Designing a minibinder against a HicB-like antitoxin

The target is a bacterial protein containing a HicB-like antitoxin domain, with this sequence: MFNDLWNCEMTVRYPALIDGEKGAYGVVFPDMDGVVAMGETIDEAIINAEEALRDYALEMERDNAPLAEPSALEEVSVPGGSMLTSVPLIRLAGKPVRANMMLDADVLDFIDKESTRRKMTRTSYVNWMTRRIAQMGG

The starting design is a minibinder of 67 residues: MKGELTETEILMIKSFIIQAEREIKKILKDLEEGNYEEAEKKAKELLKLAEEFFNRIEKSQKKRAKQ

In silico complex, binder last:
């Protein structure tokens, strides 16, 4: 049985270089030209890098363009003053399929109120919140 | 042409320019489709990101120059 959210083969990790100082960190991926993120703290920069990586992968998939394979961490050249980390690509499978569900009434009410507030469809909101939970490991 | 860029900063600049190219293409598509408010919003966001990005690079260069 294949579980896309929990299968390690569906979550690839890329090396990333972090450079900068408190208030202004930048993150770049040696294996990918065109993915960069920034943050005021290291944690914020990494979170933003995870989002940038996911968005890039979705764009490449939409364009039928391949992603580079990740380099091994020990093979990445780390310039002085930079920090090396590993950033997961969390790509929930994005092909829509029809599903029927029975939800508790108050759960559905919350979903509808939140989707309306965010100007999203019910379906989009459910996909979005599920992706956020998956990024939290859980 | 600034001789004080680190290797990582060169990679970041290259990556930022390529990312900006993707965003510019989206802006041009919005303009072709008549989505002028969306195009303007994206263009302003791109300018803000570029300003923040290059302020970070400049700050690092000034700090290295003090050393």
């Amino acid at each position: 049985m294949f579980n896309d959210l929990w299968n390690c083969e569906m979550t690839v990790r890329y090396p990333a270089l972090i450079d900068g100082e408190k208030g202004a960190y930048g993150v770049v991926f040696p294996d990918m030209d065109g993915v960069v993120a920034m943050g005021e703290t290291i944690d914020e920069a990494i979170i933003n890098a995870e989002e940038a990586l996911r968005d890039y992968a979705l764009e490449m998939e939409r364009d039928n363009a391949p992603l580079a394979e990740p380099s091994a961490l020990e093979e990445v050249s780390v310039p002085g003053g930079s920090m090396l980390t590993s950033v997961p690509l969390i790509r929930l499978a994005g092909k829509p399929v029809r599903a029927n569900m029975m939800l508790d009434a108050d759960v559905l009410d919350f979903i509808d109120k939140e989707s309306t507030r965010r100007k999203m469809t019910r379906t989009s909101y459910v996909n979005w919140m599920t992706r956020r939970i998956a990024q939290m490991g859980g | 042409m600034k001789g004080e860029l680190t290797e990582t900063e060169i990679l970041m600049i290259k990556s930022f320019i390529i990312q900006a190219e993707r965003e510019i293409k989206k802006i041009l598509k919005d303009l072709e489709e008549g989505n002028y408010e969306e195009a303007e919003k994206k263009a302003k966001e791109l300018l803000k990101l570029a300003e923040e990005f290059f302020n970070r690079i400049e700050k690092s260069q000034k700090k290295r120059a003090k050393q």

The site spans several target strands, which offer the hydrophobic Val28 and Met38, and adjoining loops with exposed backbone. Around these lie the target's acidic Asp19, Asp33 and Glu59. The binder's first helix runs from target Pro79 past Gly34 to Glu59, while its second meets target Ala24 and Met38. Every structure and outcome we discuss is predicted by a model, and none is an experimental finding.

We begin by changing the binder with Arg22Ala + Arg56Gln, and predicted binding is reduced. Arg22, in the first helix, starts out hydrogen bonded to the target's Gly34 backbone, resting against its Tyr56 and paired with its Glu59. Arg56, in the second, pairs with target Asp19. The variant cannot be placed reliably, plausibly because both helices lose a charged anchor.

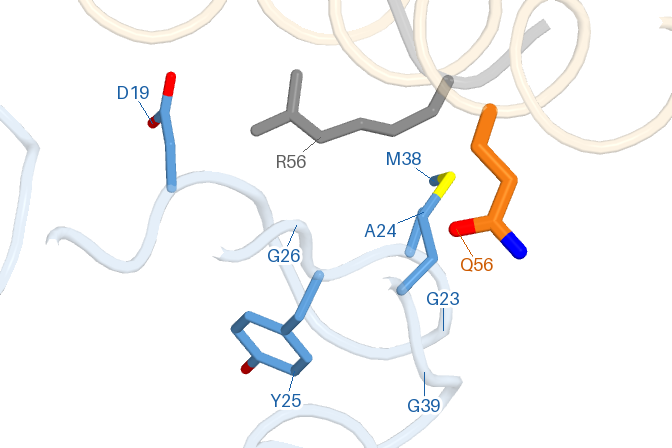
Arg56Gln near target Asp19, Ala24 and Met38, with the old side chain gray, the new one orange and target residues blue. In every panel, a dashed line is a polar contact in that particular model; a bond that most other predictions lack is treated as absent in the text.

With Met12Thr + Glu52Ser, the modelled interface improves. In the first helix, methionine reaches target Gly26, Val28 and Val36, whereas threonine keeps only Val28. In the second, serine settles against target Met38, which glutamate only grazed. Binder Gln19 gains a hydrogen bond to the target's Val36 backbone, though binder Phe16 loses touch with that residue. Smaller side chains may let the helices seat better. This becomes the working design.

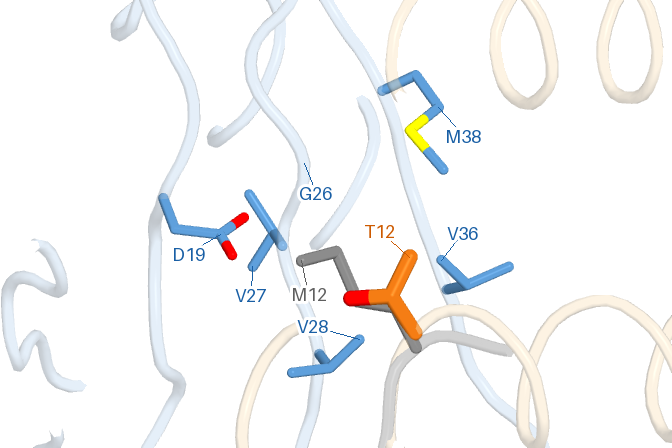
Met12Thr beside target Gly26, Val28 and Val36.

Thr12Trp + Ile18Arg underperforms in silico. Tryptophan spreads across the target from Gly26 to Met38 and adds backbone hydrogen bonds, while arginine trades contact with target Gly34 for a salt bridge to Asp33. But binder Phe53 loses target Met38, so the added bulk may displace the second helix.

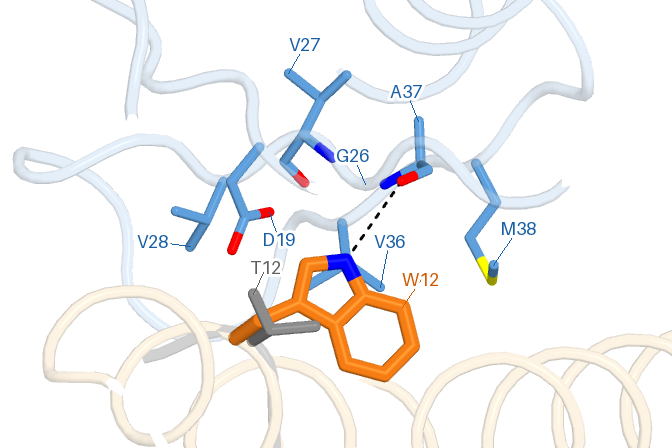
Thr12Trp among target Val27, Val28, Val36 and Met38.

Ser15Pro + Lys26Gln sharply reduces predicted binding, leaving no dependable bound arrangement. Serine lay against target Gly34, and lysine formed a salt bridge with target Glu59. Glutamine has no charge to offer, and proline, lacking a backbone amide hydrogen, probably distorts the first helix.

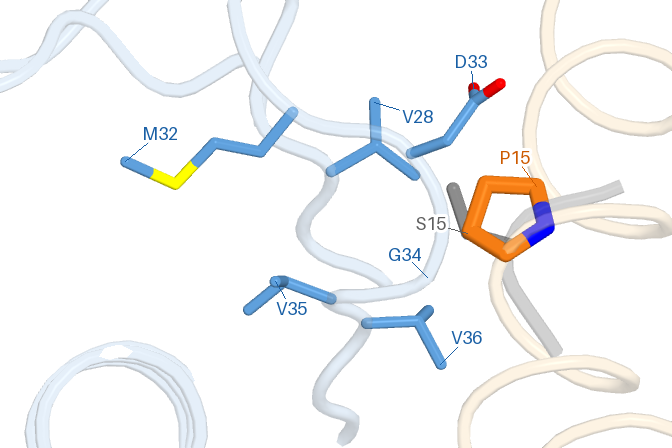
Ser15Pro near target Asp33, Gly34 and Val35.

Under Ser15Asn + Ile18Leu + Arg22Ser, the modelled interface deteriorates. Asparagine adds a hydrogen bond to target Gly34, and leucine preserves isoleucine's contacts. Serine, however, hardly reaches target Glu59 and gives up arginine's other partners, which seems the likeliest cost.

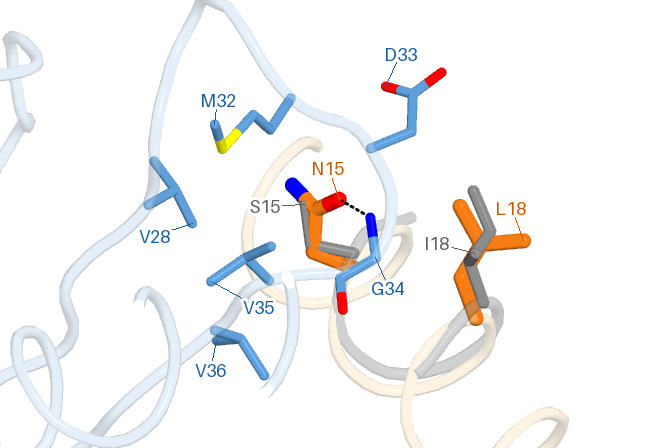
Ser15Asn + Ile18Leu beside target Asp33 and Gly34.

Ser15Asn + Ile18Pro underperforms badly in silico. Asparagine now bonds to the backbone of target Gly34 and Val35, but proline loses isoleucine's contact with target Asp33. New hydrogen bonds apparently cannot make up for a proline inside this helix.

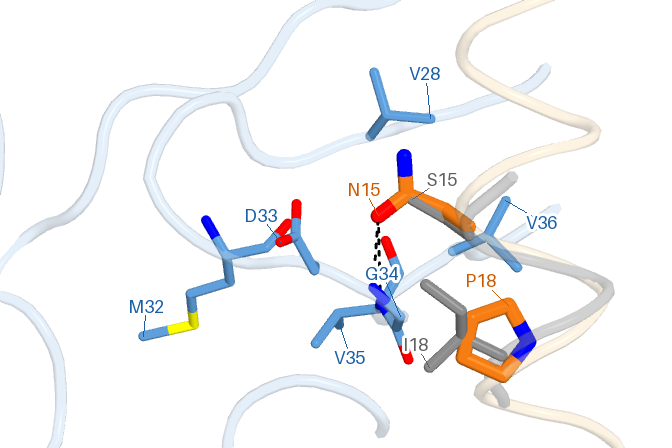
Ser15Asn + Ile18Pro near target Asp33, Gly34 and Val35.

For Leu11Arg + Ser15Trp, predicted binding is greatly reduced, and the binder's placement is uncertain. Leucine covered target Val28, and serine fitted close to target Gly34. A charge on that hydrophobic patch and a large ring against the loop could each be responsible.

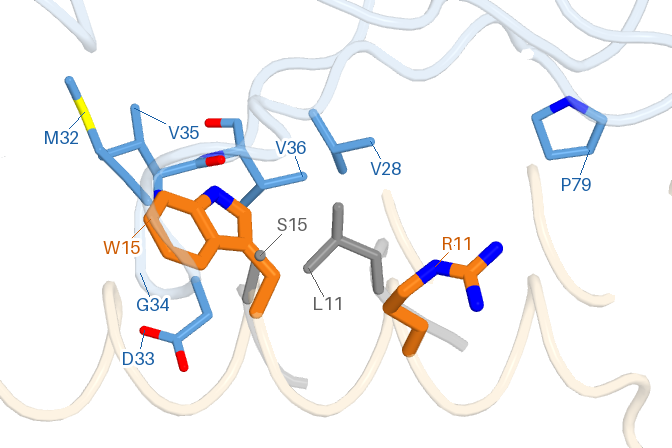
Leu11Arg + Ser15Trp, overlaid on the earlier design's pose, near target Val28 and Gly34.

Next comes Glu9Gln + Leu11Phe, and the modelled interface deteriorates severely. Glutamine removes a negative charge near target Asp19, and phenylalanine extends from target Val28 to Phe29 and Pro30. Both sound attractive, yet binder Thr8 loses target Asp19 and Ser82, and binder Ser15 leaves target Gly34. The larger ring may shift the helix.

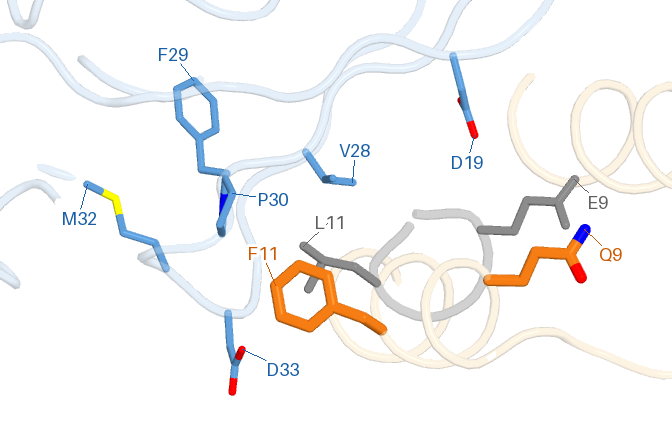
Glu9Gln + Leu11Phe with target Asp19, Val28, Phe29 and Pro30.

Arg22Thr + Ser52Phe greatly reduces predicted binding and yields no trustworthy complex. Threonine is too short and neutral to replace arginine's link to target Glu59, while phenylalanine may crowd the spot where serine met target Met38.

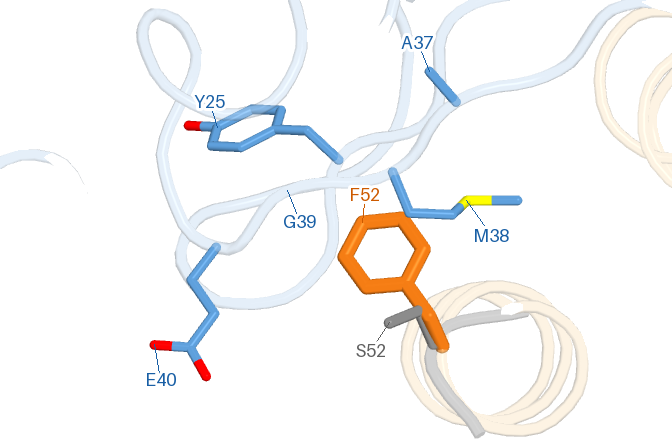
Ser52Phe, overlaid on the earlier design's pose, near target Tyr25 and Met38.

Ile18Leu + Arg56His outperforms the working design in silico. Leucine still lies against target Asp33 and Gly34. Histidine replaces the salt bridge to target Asp19 with a hydrogen bond, bonds to the target's Ala24 backbone and touches its Gly26 and Met38. A compact polar ring seems to suit this mixed surface, although neither change is tested alone. Both are carried forward.

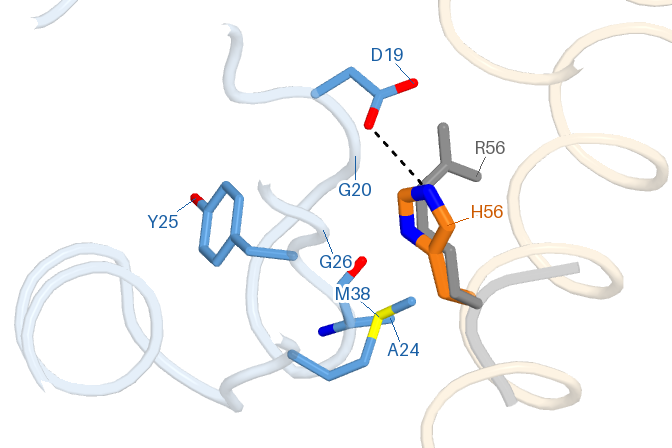
Arg56His among target Asp19, Ala24, Gly26 and Met38.

With Gln19Phe + Ser52Leu, predicted binding is essentially unchanged. Phenylalanine forfeits glutamine's hydrogen bond to target Val36 and only brushes the loop, while leucine keeps serine's contact with target Met38. A new bond from binder Ser15 to target Gly34 may compensate. The working design stays as it is.

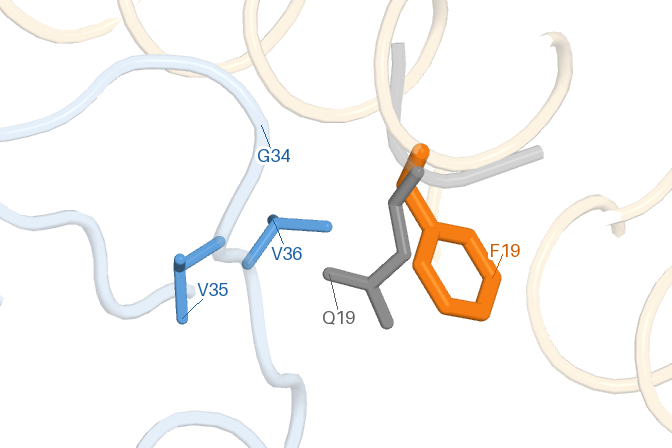
Gln19Phe beside target Gly34, Val35 and Val36.

Glu21Lys + Leu28Lys + Ser60Gly improves the modelled interface. None of these binder positions makes lasting contact before or after, and minor gains and losses elsewhere do not clearly explain the result. A more positive binder may suit the acidic site. All three changes join the working design.

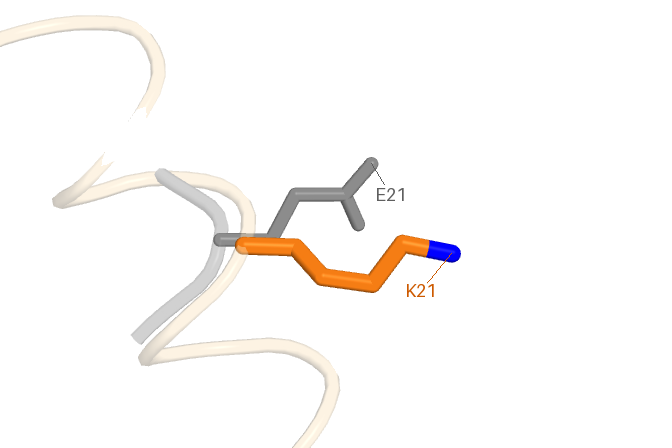
Glu21Lys on the binder, with no target residue near enough to draw.

Thr12Lys + Ser15Arg + Leu49Gln underperforms by a wide margin in silico. Lysine leaves target Val28 to pair with Asp19, arginine moves from target Gly34 onto surrounding residues, and binder position 49, in the second helix, remains peripheral. Binder Glu7 and Thr8 lose their target contacts, suggesting that long side chains lift the start of the first helix.

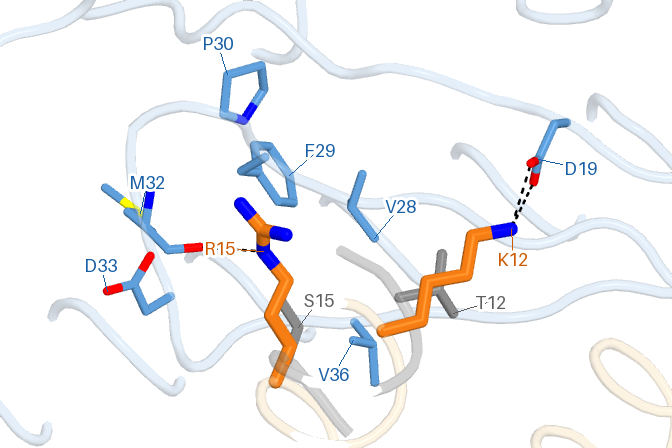
Thr12Lys + Ser15Arg near target Asp19, Val28, Met32 and Asp33.

After Thr8Asn + His56Asp, predicted binding is much reduced, with no reliable placement. The original residues both touched target Asp19, and threonine also bonded to target Ser82. Aspartate would put a negative charge beside that same Asp19, so repulsion is a reasonable suspect.

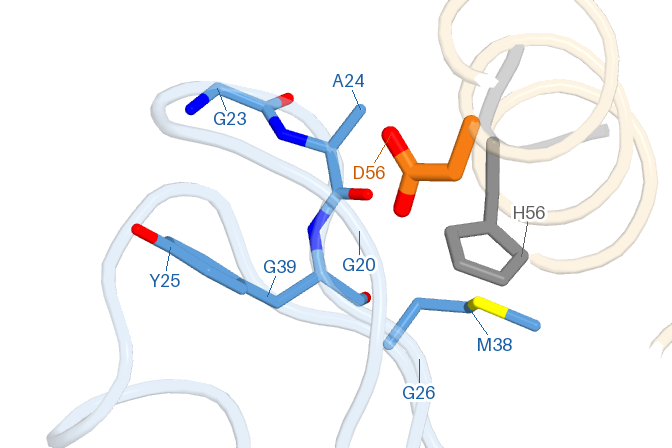
His56Asp, overlaid on the earlier design's pose, near target Ala24, Tyr25 and Met38.

With Glu7Gly + Leu49Ile, the modelled interface deteriorates. Glycine gives up most of glutamate's contact with target Pro79 and may loosen the helix. Isoleucine loses leucine's faint contact with target Val36 and Met38, and binder Thr12 also leaves target Val28.

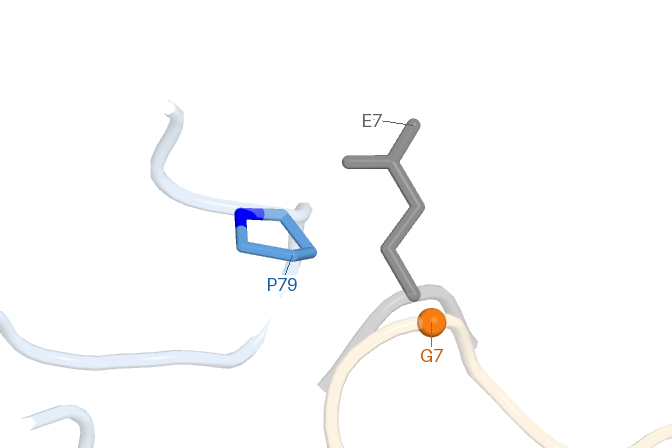
Glu7Gly beside target Pro79.

Thr8Leu + His56Asn strongly underperforms in silico. Leucine touches target Leu17 and Asp19 but has no hydroxyl for the bond to target Ser82. Asparagine retains target Ala24 and Met38 while losing Asp19, Tyr25 and Gly26. Each helix thus surrenders a hydrogen bond, which may explain the drop.

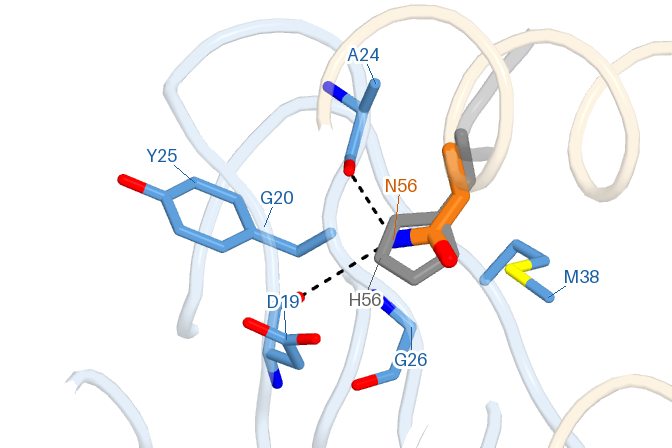
His56Asn near target Asp19, Ala24 and Met38.

Predicted binding is reduced by Leu18Tyr + Arg22Tyr. Tyr18 keeps target Asp33 but loses Gly34, and Tyr22 touches target Glu59 without arginine's salt bridge or backbone bond. Binder Ser15 also leaves target Gly34, as though the rings hold the helix off the loop.

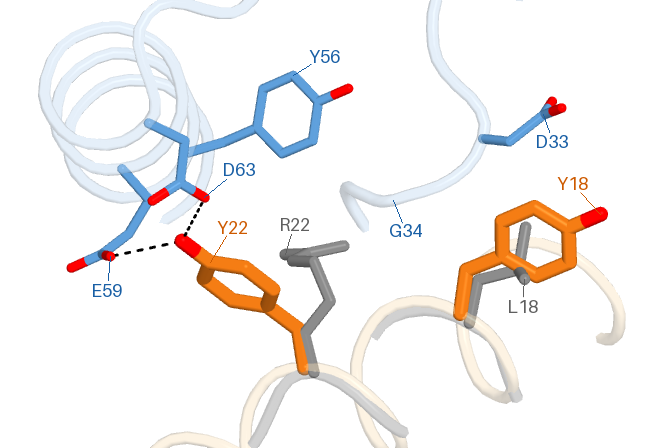
Leu18Tyr + Arg22Tyr with target Asp33, Gly34, Tyr56 and Glu59.

Arg22Lys + Leu49Phe + Lys59Thr underperforms in silico. In the second helix, phenylalanine meets target Val36 more fully, and threonine keeps target Glu21 while adding Ala24. Lys22 preserves the salt bridge to target Glu59 but loses Gly34 and Tyr56, hinting that arginine supplies more than charge.

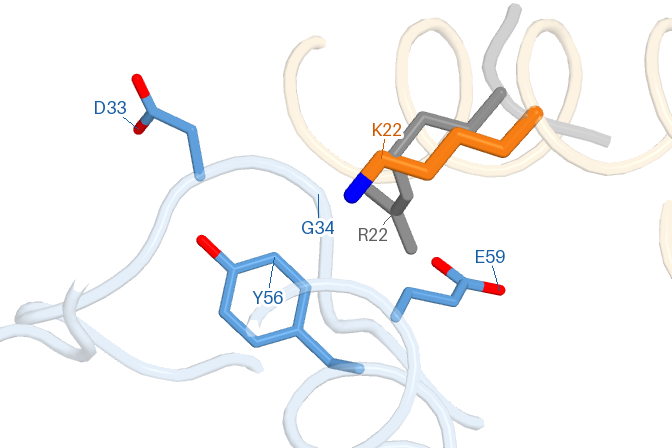
Arg22Lys near target Gly34, Tyr56 and Glu59.

With Arg22Leu + His56Asn, the modelled interface deteriorates drastically, and no credible complex emerges. Leucine cannot reproduce arginine's polar bonds to target Gly34 and Glu59, and asparagine lacks the ring that lay against target Tyr25 and Gly26. Both anchors are probably weakened at once.

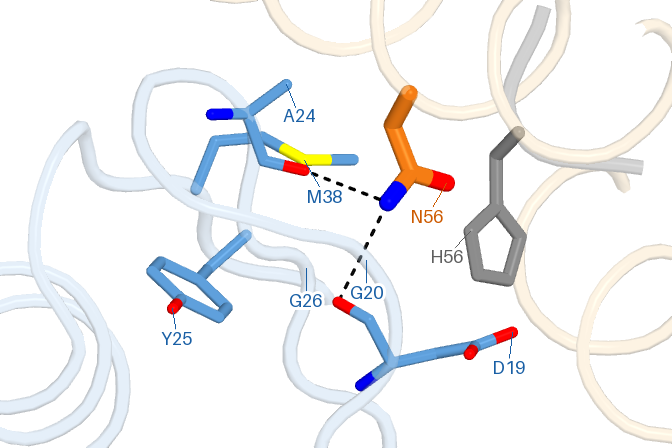
His56Asn among target Asp19, Tyr25, Gly26 and Met38.

The best design overall carries Met12Thr + Ile18Leu + Glu21Lys + Leu28Lys + Glu52Ser + Arg56His + Ser60Gly. It far outperforms the start in silico, and its interface is predicted with confidence. Its sequence is: MKGELTETEILTIKSFILQAKREIKKIKKDLEEGNYEEAEKKAKELLKLAESFFNHIEKGQKKRAKQ

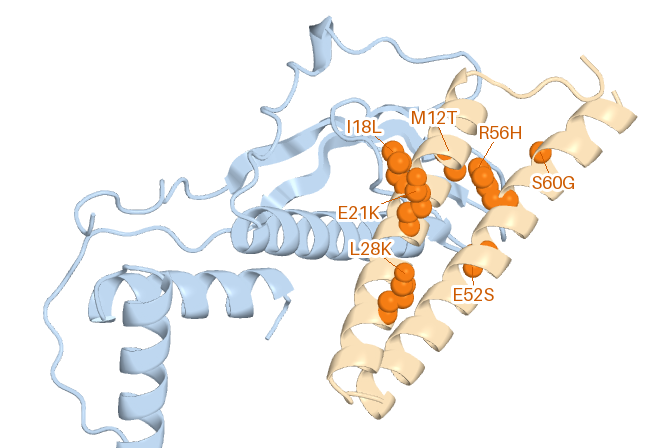
The whole final complex, with the target pale blue, the binder pale orange and side chains that differ from the start as orange spheres.

So what does this target want? The predictions favor a polar anchor on each binder helix: arginine at 22, joining target Gly34, Tyr56 and Glu59, and histidine at 56, bonding to target Asp19 and Ala24. Along the first helix, they favor threonine at 8 for target Ser82, leucine at 11 and compact threonine at 12 over target Val28, and small serine at 15 with aliphatic leucine at 18 against the target's Gly34 loop. Binder lysines at 14 and 26 complement target Asp33 and Glu59, while binder positions 19 and 52 allow some latitude.

Because the changes come in groups, these preferences are inferences. With that caution, the predictions argue against proline in the first helix, bulky or long charged replacements at binder positions 11, 12 and 15, an acid at binder position 56, and extra contacts bought by disturbing the anchors.